# Designing a minibinder against FliJ

The target is the flagellar FliJ protein of Acidithiobacillus thiooxidans.

Target sequence: MAYLLSGDPHLERYFQAYRSTAEALAEAKSRRVRFEEARKIKKARLMARAEAELQLGAVQKQERYAYSHAEYQELVDFLEQAVKEETRLYWELECLRAEFEAWRSLQASQRYEKQAYGVPPTGDSSPSPAPSTTKRAKADLLL

Starting binder sequence: SILDAFAKMLQAESRRELADAFVAAHESGDASKGQIKVMLRYVPKLLEETPASPEERPEAFRESPDFEEFLRDLGLS

Computed backbone of the complex, before any changes:
């Protein structure tokens, strides 16, 4: 399987992009988890500070102090950006899957046309838009 | 609206721009995650099949035979 994939430069570019994006997504998930934990730790430290330094004995008062603190809000902002980046990378990976499926569908159509009309196969290593320009014409023929 | 959000997605010129548009549409409430997955099935095909400039893609798609199926898949028809 792997050596068959290495013989097609379009497949090589696809898998390189997919792997790179998947690795970035894993890193983004790790960063999000780190910010989630940092936020919990910051809240606990601010609540302890509220008790020790401001004499706030009630948990509700301690929480109000912690949630309104600029240090806590900074972590909330970092976490929001981390979640957005993770989500962007998720969608980039989904885009790559959809691009591959579109390319594969067009390759199947070209193989069928080759079998029917003797046209030489498009086994050359161009991953470029050529496959995409024949998809609509084939769809029109089927309709 | 969801169709306006999709029109912006059709004008994306990179995978990153498309992903940003998906995030924005979900955050605004214009589209659910499931509706965005439907859109994703159509965007790569249209970008590869339609030679129209980015600005012309939304109108070209509305005139295509795929548009009615797209609306059904979104739950709008």

All structures and outcomes here are computed predictions, untested at the bench.

## 1. E48L

Q: Binder Glu48, in helix 3, only grazes target Leu106. Is E48L predicted to strengthen or weaken the complex?

A: It strengthens the modelled complex, and this variant becomes the parent sequence. Leu48 rests against target Ala102 and Ala139, and binder Phe22 gains contact with target Cys95. Leucine probably suits this nonpolar patch better than a carboxylate, which is costly to shield from water.

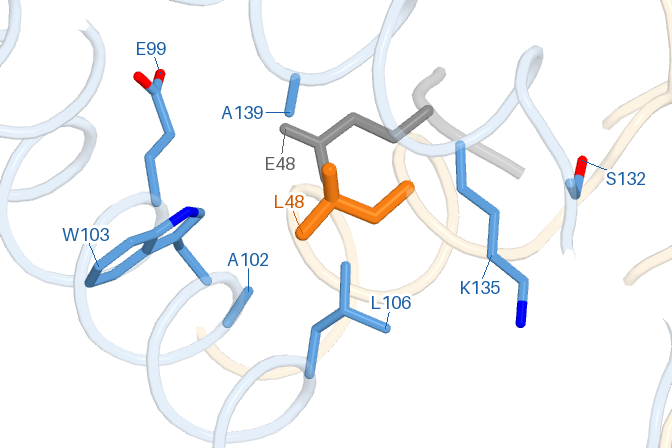
E48L near target Ala102, Leu106 and Ala139, with the old side chain gray, the new one orange and target residues blue. The close-ups each come from a single predicted structure, whose polar contacts are dashed; the text follows the consensus of the predictions, so the two can differ.

## 2. D20E

Q: Binder Asp20, in helix 2, forms a salt bridge with target Arg88. Is D20E tolerated without loss of predicted affinity?

A: Yes, with predicted affinity about unchanged, and the parent sequence stays. Glu20 still touches Arg88 but loses the bridge, as does binder Arg16 with target Glu92. New contacts, from binder Ala19 to target Glu92 and binder Leu48 to target Leu142, may compensate.

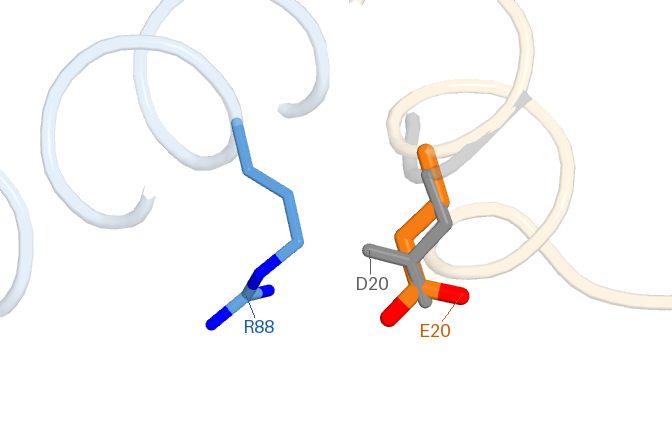
D20E beside target Arg88.

## 3. R16W and D20E

Q: In binder helix 2, Arg16 forms salt bridges with target Glu85 and Glu92, and both it and Asp20 meet target Arg88. Would R16W with D20E be a predicted gain or loss for binding?

A: A large predicted loss, with no reliable placement of the binder. Since D20E alone is tolerated, suspicion falls on R16W: tryptophan is bulky and cannot pair with the glutamates.

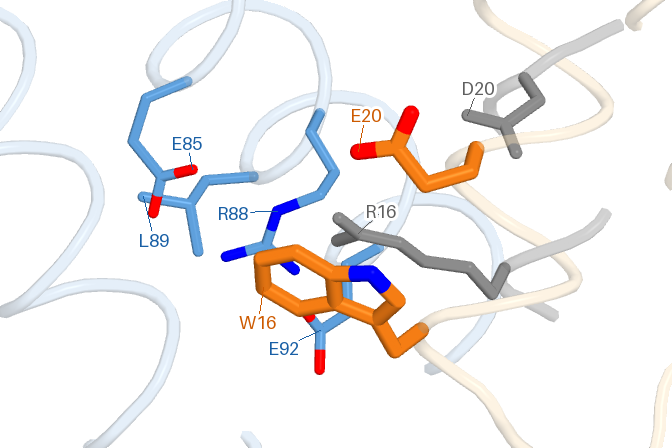
R16W and D20E near target Glu85, Arg88 and Glu92.

## 4. I36V and L47M

Q: In binder helix 3, Ile36 lies against target Trp91 and Leu47 brushes target Lys138. Do I36V and L47M make the modelled binder stickier?

A: No, it is predicted to be far less sticky. Val36 still reaches Trp91, but Met47 has no lasting partner. Binder Lys33 loses Trp91, and binder Glu27 loses its salt bridge with target Lys84. Packing may have loosened, though neither substitution can be singled out.

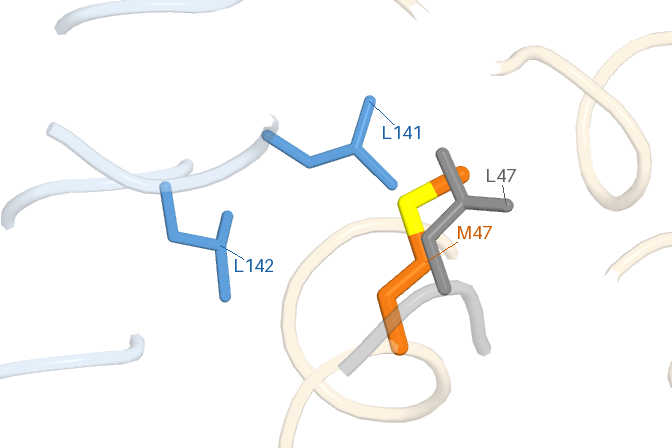
L47M near target Leu141 and Leu142.

## 5. R15K and P44R

Q: Binder Arg15, in helix 2, lies along target Glu92, Cys95 and Leu96, pairs with Glu99 and hydrogen-bonds to the Leu142 backbone. Binder Pro44, in helix 3, touches target Ala98 and Glu99. How does predicted binding shift, if at all, with R15K and P44R?

A: It shifts sharply downward, and no trustworthy complex emerges. Lysine keeps the charge but lacks arginine's broad hydrogen-bonding group, while Arg44 may crowd Ala98. Either could be responsible.

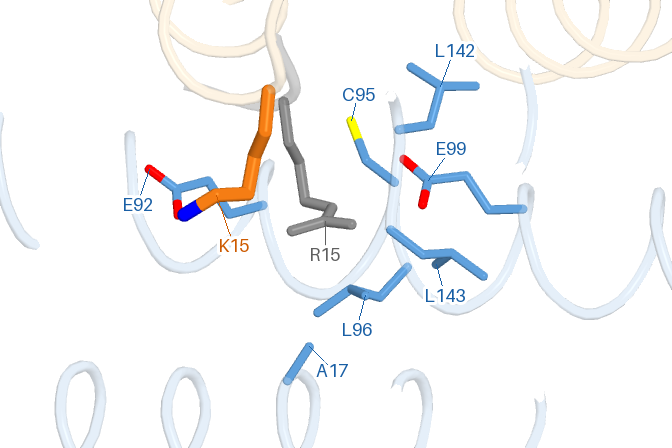
R15K, overlaid on the parent's pose, near target Glu92, Cys95, Glu99 and Leu142.

## 6. R41K

Q: Binder Arg41, in helix 3, makes no lasting contact with the target. Does R41K improve predicted affinity?

A: No, predicted affinity is about steady, and the parent sequence stays. Lys41 also keeps clear of the target, so exchanging one positive side chain for another here probably matters little.

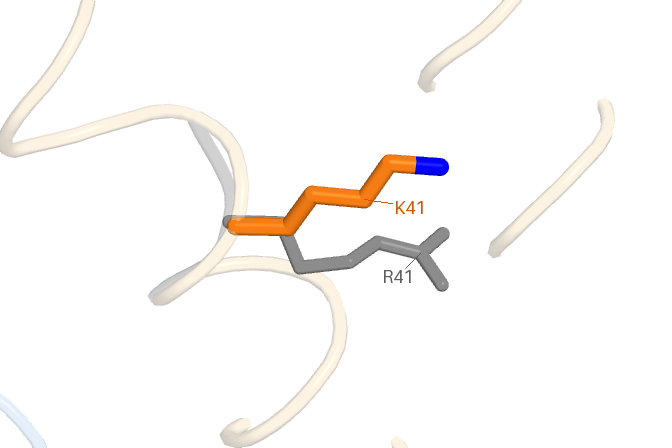
R41K, with no target residue close enough to draw.

## 7. R41K and P44A

Q: In binder helix 3, Arg41 is off the interface and Pro44 meets target Ala98 and Glu99. Are R41K and P44A predicted to strengthen or weaken the complex?

A: They strengthen the modelled complex, and both enter the parent sequence. Ala44 touches only Ala98, and binder Arg15, Ala19 and Phe22 also shed contacts, so extra contact is not the explanation. With R41K neutral alone, P44A probably drives the gain, perhaps because alanine stays small while restoring a helical backbone hydrogen bond.

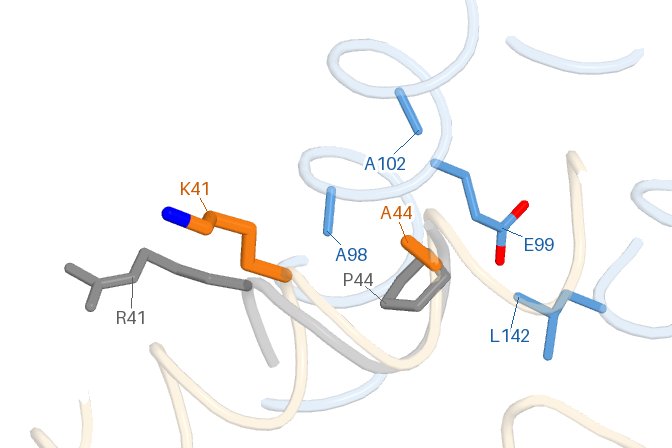
P44A and R41K, with target Ala98, Glu99 and Ala102.

## 8. E13N and L18I

Q: Binder Glu13 sits in a loop with no regular target partner, while binder Leu18, in helix 2, touches target Cys95. Are E13N and L18I tolerated without loss of predicted affinity?

A: No, predicted affinity is lost. Asn13 remains unpartnered and Ile18 still meets Cys95, so the contacts offer no explanation. Isoleucine's branching near the backbone might suit the helix less, or losing the loop's charge might matter.

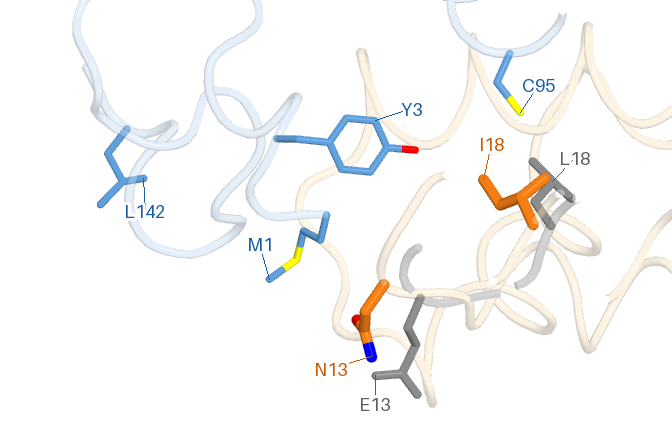
L18I and E13N, with target Met1, Tyr3, Cys95 and Leu142.

## 9. L40A and P51L

Q: Binder Leu40, in helix 3, covers target Glu94, Cys95 and Ala98, while binder Pro51 is in a loop off the interface. Would L40A with P51L be a predicted gain or loss?

A: Neither one in the model, so the parent sequence stays. Ala40 just skims Ala98, and Leu51 finds no partner. The binder settles differently, adding contacts from its Arg15, Ala19 and Phe22 to target Glu99, Trp91 and Cys95, respectively, which may offset the lost leucine.

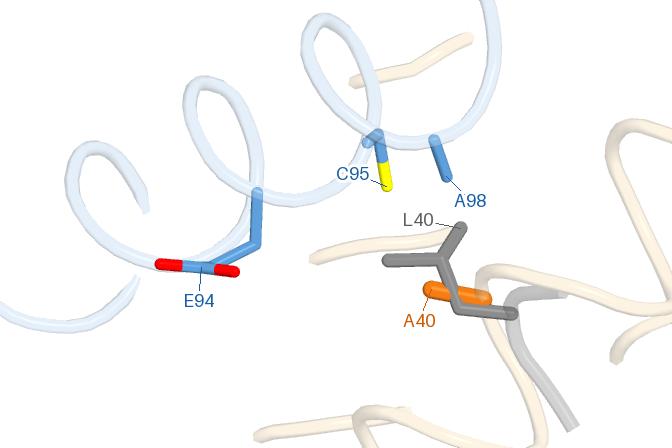
L40A opposite target Glu94, Cys95 and Ala98.

## 10. I36W and L40K

Q: In binder helix 3, Ile36 contacts target Trp91, and Leu40 contacts target Glu94, Cys95 and Ala98. Do I36W and L40K make the modelled binder stickier?

A: No, it is predicted to be much less sticky, and its position becomes uncertain. Tryptophan may be too large beside Trp91, or lysine's charge may be partly buried despite nearby Glu94.

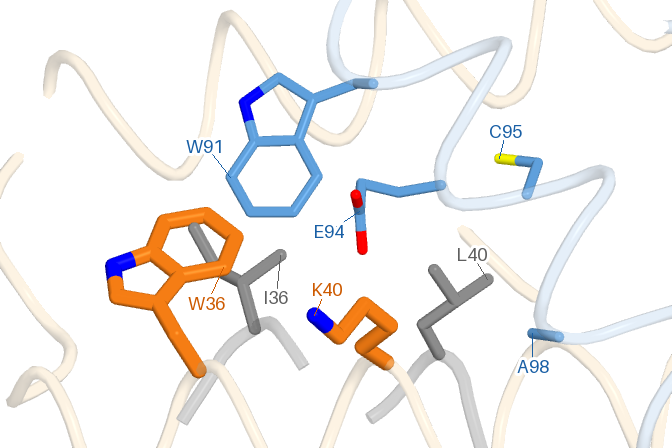
L40K and I36W, overlaid on the parent's pose, near target Trp91, Glu94, Cys95 and Ala98.

## 11. E13M

Q: Binder Glu13, in the loop before helix 2, has no persistent target contact. How does predicted binding shift, if at all, with E13M?

A: It shifts far downward. Met13 is equally unengaged, and binder Ala19 even gains contact with target Trp91, so the contacts do not explain the drop. Both replacements tried here remove a negative charge, which may support the binder's own structure.

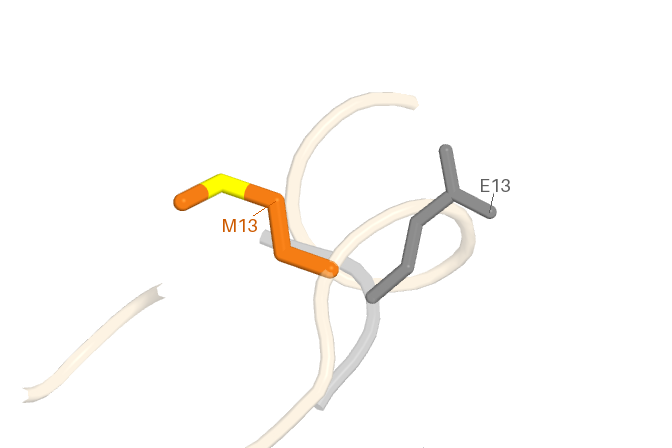
E13M, with no target residue within drawing range.

## 12. R15L and A19S

Q: In binder helix 2, Arg15 pairs with target Glu99 and touches Cys95 and Leu96, while Ala19 meets target Arg88. Do R15L and A19S improve predicted affinity?

A: No, predicted affinity drops steeply, leaving no dependable binding arrangement. Leucine cannot form the salt bridge, and serine brings a hydroxyl into a close contact. As with R15K, a second substitution prevents blaming position 15 alone.

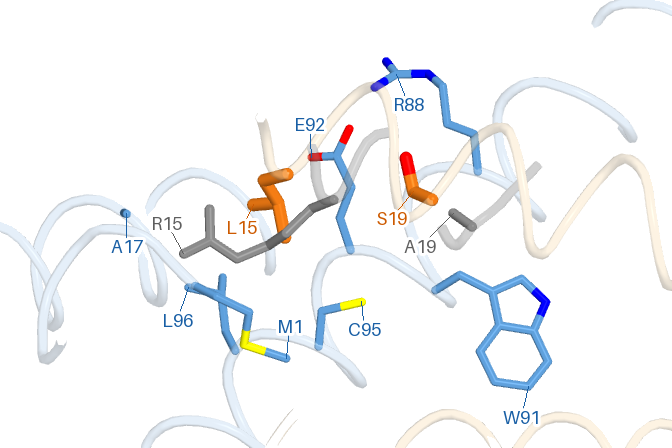
R15L and A19S near target Arg88, Trp91, Glu92, Cys95 and Leu96.

## 13. E49D

Q: Binder Glu49, in helix 3, does not consistently reach the target. Is E49D predicted to strengthen or weaken the complex?

A: It does neither in the model, and the parent sequence stays. Asp49 lightly touches target Lys135, and binder Glu27 forms a salt bridge with target Lys84. Keeping the same charge at the interface's edge probably changes little.

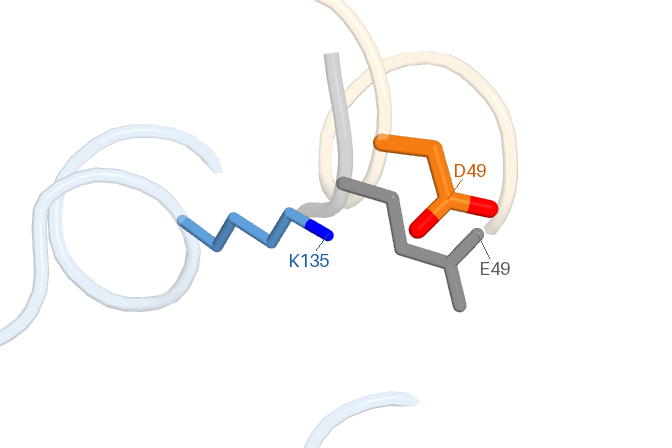
E49D near target Lys135.

## 14. T50Y and R57F

Q: Binder Thr50, in a loop, and Arg57, in helix 4, both lack regular target contacts. Are T50Y and R57F tolerated without loss of predicted affinity?

A: No, much predicted affinity is lost, and the binder cannot be placed reliably. Lost side-chain contacts with the target do not explain this. Aromatic rings replacing polar groups may disturb the binder's fold.

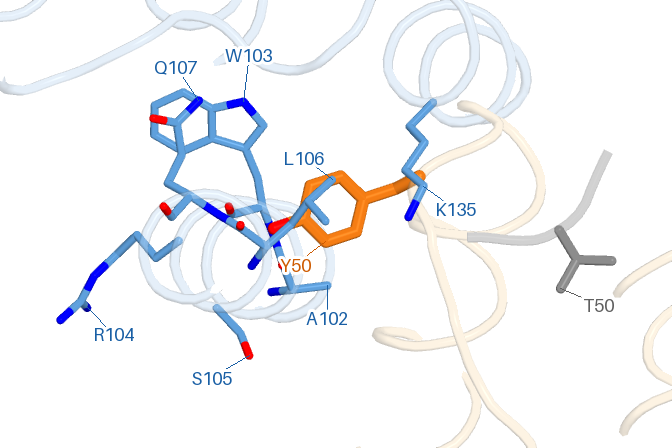
T50Y, overlaid on the parent's pose, near target Trp103, Leu106 and Lys135.

## 15. L40F and E49R

Q: In binder helix 3, Leu40 sits against target Glu94, Cys95 and Ala98, while Glu49 has no stable partner. Would L40F with E49R be a predicted gain or loss?

A: A heavy predicted loss, without a convincing complex. Phenylalanine may be too bulky against the target helix, or the reversed charge at 49 may repel target Lys135.

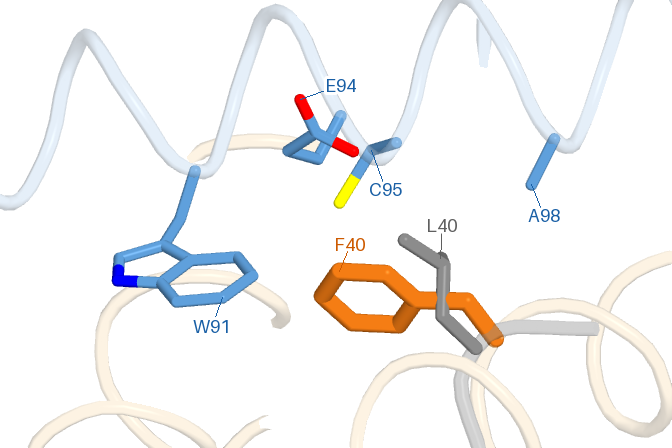
L40F facing target Trp91, Glu94, Cys95 and Ala98.

## 16. D20Y and A44F

Q: Binder Asp20, in helix 2, pairs with target Arg88, and binder Ala44, in helix 3, touches target Ala98. Do D20Y and A44F make the modelled binder stickier?

A: No, it is predicted to be far less sticky. Phe44 reaches target Ala98, Glu99 and Leu142, and Tyr20 leans on Arg88 without a salt bridge. Binder Arg16 also loses its bridges to target Glu85 and Glu92. The added bulk may disrupt charge pairing more than the extra contact can repay.

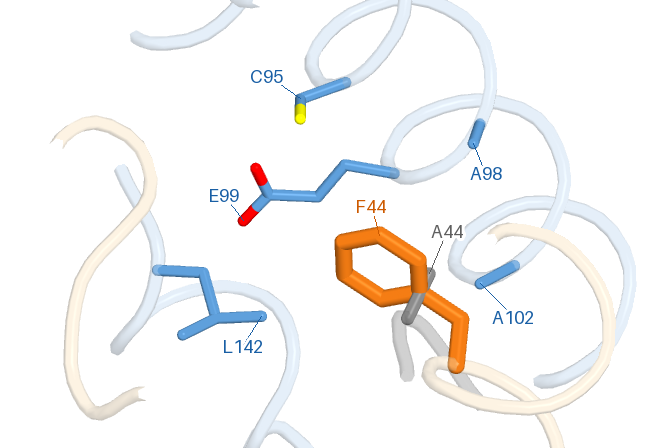
A44F near target Ala98, Glu99 and Leu142.

## 17. L18F and F22A

Q: In binder helix 2, Leu18 contacts target Cys95 and Phe22 contacts target Trp91. How does predicted binding shift, if at all, with L18F and F22A?

A: It shifts upward, and both substitutions join the parent sequence. Phe18 and Ala22 keep those partners, while binder Arg15 regains contact with target Glu92. The positions are one helical turn apart, so shrinking one may make room for the ring at the other. Neither is tested alone.

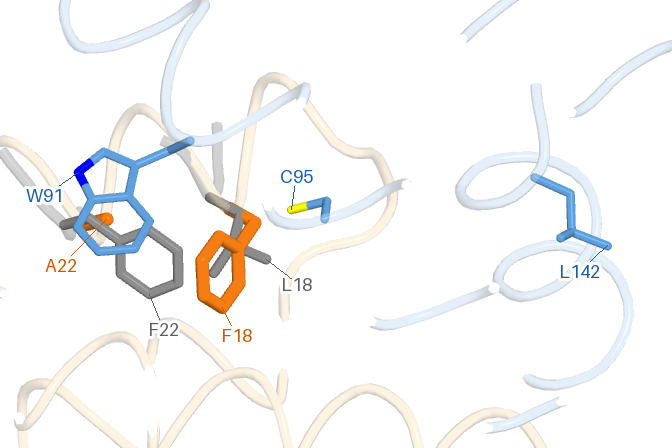
L18F and F22A beside target Trp91, Cys95 and Leu142.

## 18. K33P and P51D

Q: Binder Lys33, in helix 3, lies against target Tyr90 and Trp91, while the binder's loop residue Pro51 stays clear. Do K33P and P51D improve predicted affinity?

A: No, predicted affinity drops. Pro33 keeps only Trp91, and Asp51 has no partner. The binder repositions: its His26 gains a hydrogen bond to Trp91, but its Arg15 leaves target Glu92 and Cys95, and its Arg16 loses the bridge to target Glu85. Proline's short, rigid ring may cause this, though P51D could contribute.

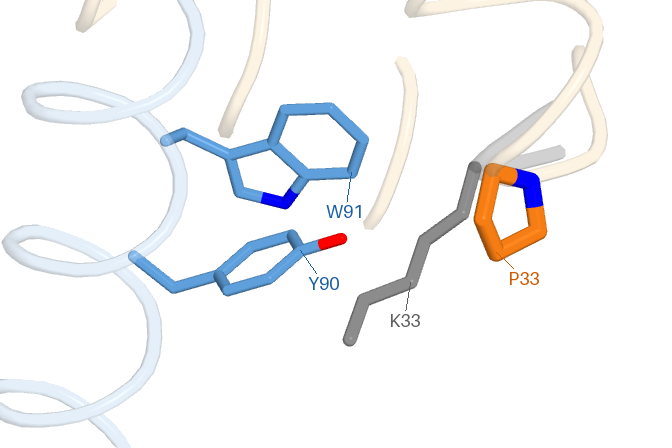
K33P beside target Tyr90 and Trp91.

## What this target wants from a binder

The best design is variant 17, carrying L18F, F22A, R41K, P44A and E48L. It is predicted to bind far better than the starting sequence, with a confidently modelled interface.

Final binder sequence: SILDAFAKMLQAESRREFADAAVAAHESGDASKGQIKVMLKYVAKLLLETPASPEERPEAFRESPDFEEFLRDLGLS

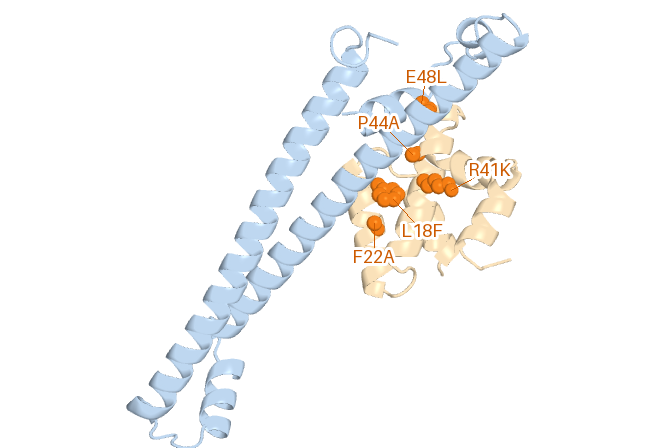
The final complex, with the target pale blue, the binder pale orange and side chains that differ from the start as orange spheres.

On binder helix 2, the predictions favor charges that complement the target. Arg15 pairs with target Glu99 and hydrogen-bonds to the backbone of Leu141 and Leu142. Binder Arg16 pairs with target Glu85 and Glu92, Asp20 with Arg88, and Glu27 with Lys84. Glutamate is tolerated at binder position 20.

They also favor close nonpolar packing. Binder Phe18 meets target Cys95, while binder Ala19 and Val23 meet target Arg88. Binder Ala22, Ile36 and the long side chains of Lys33 and Lys37 surround target Trp91. Opposite target Ala98, leucine or possibly alanine suits binder position 40, and alanine suits 44. Binder Leu47 touches target Leu141, and binder Leu48 covers target Ala102 and Leu106.

The predictions disfavor replacing Arg15 or Arg16, placing proline at 33, and adding bulk or charge at 36, 40 or 44, though these warnings come from paired substitutions. They also favor keeping binder Glu13 and treating Thr50 and Arg57 with care, since a residue can matter without touching the target.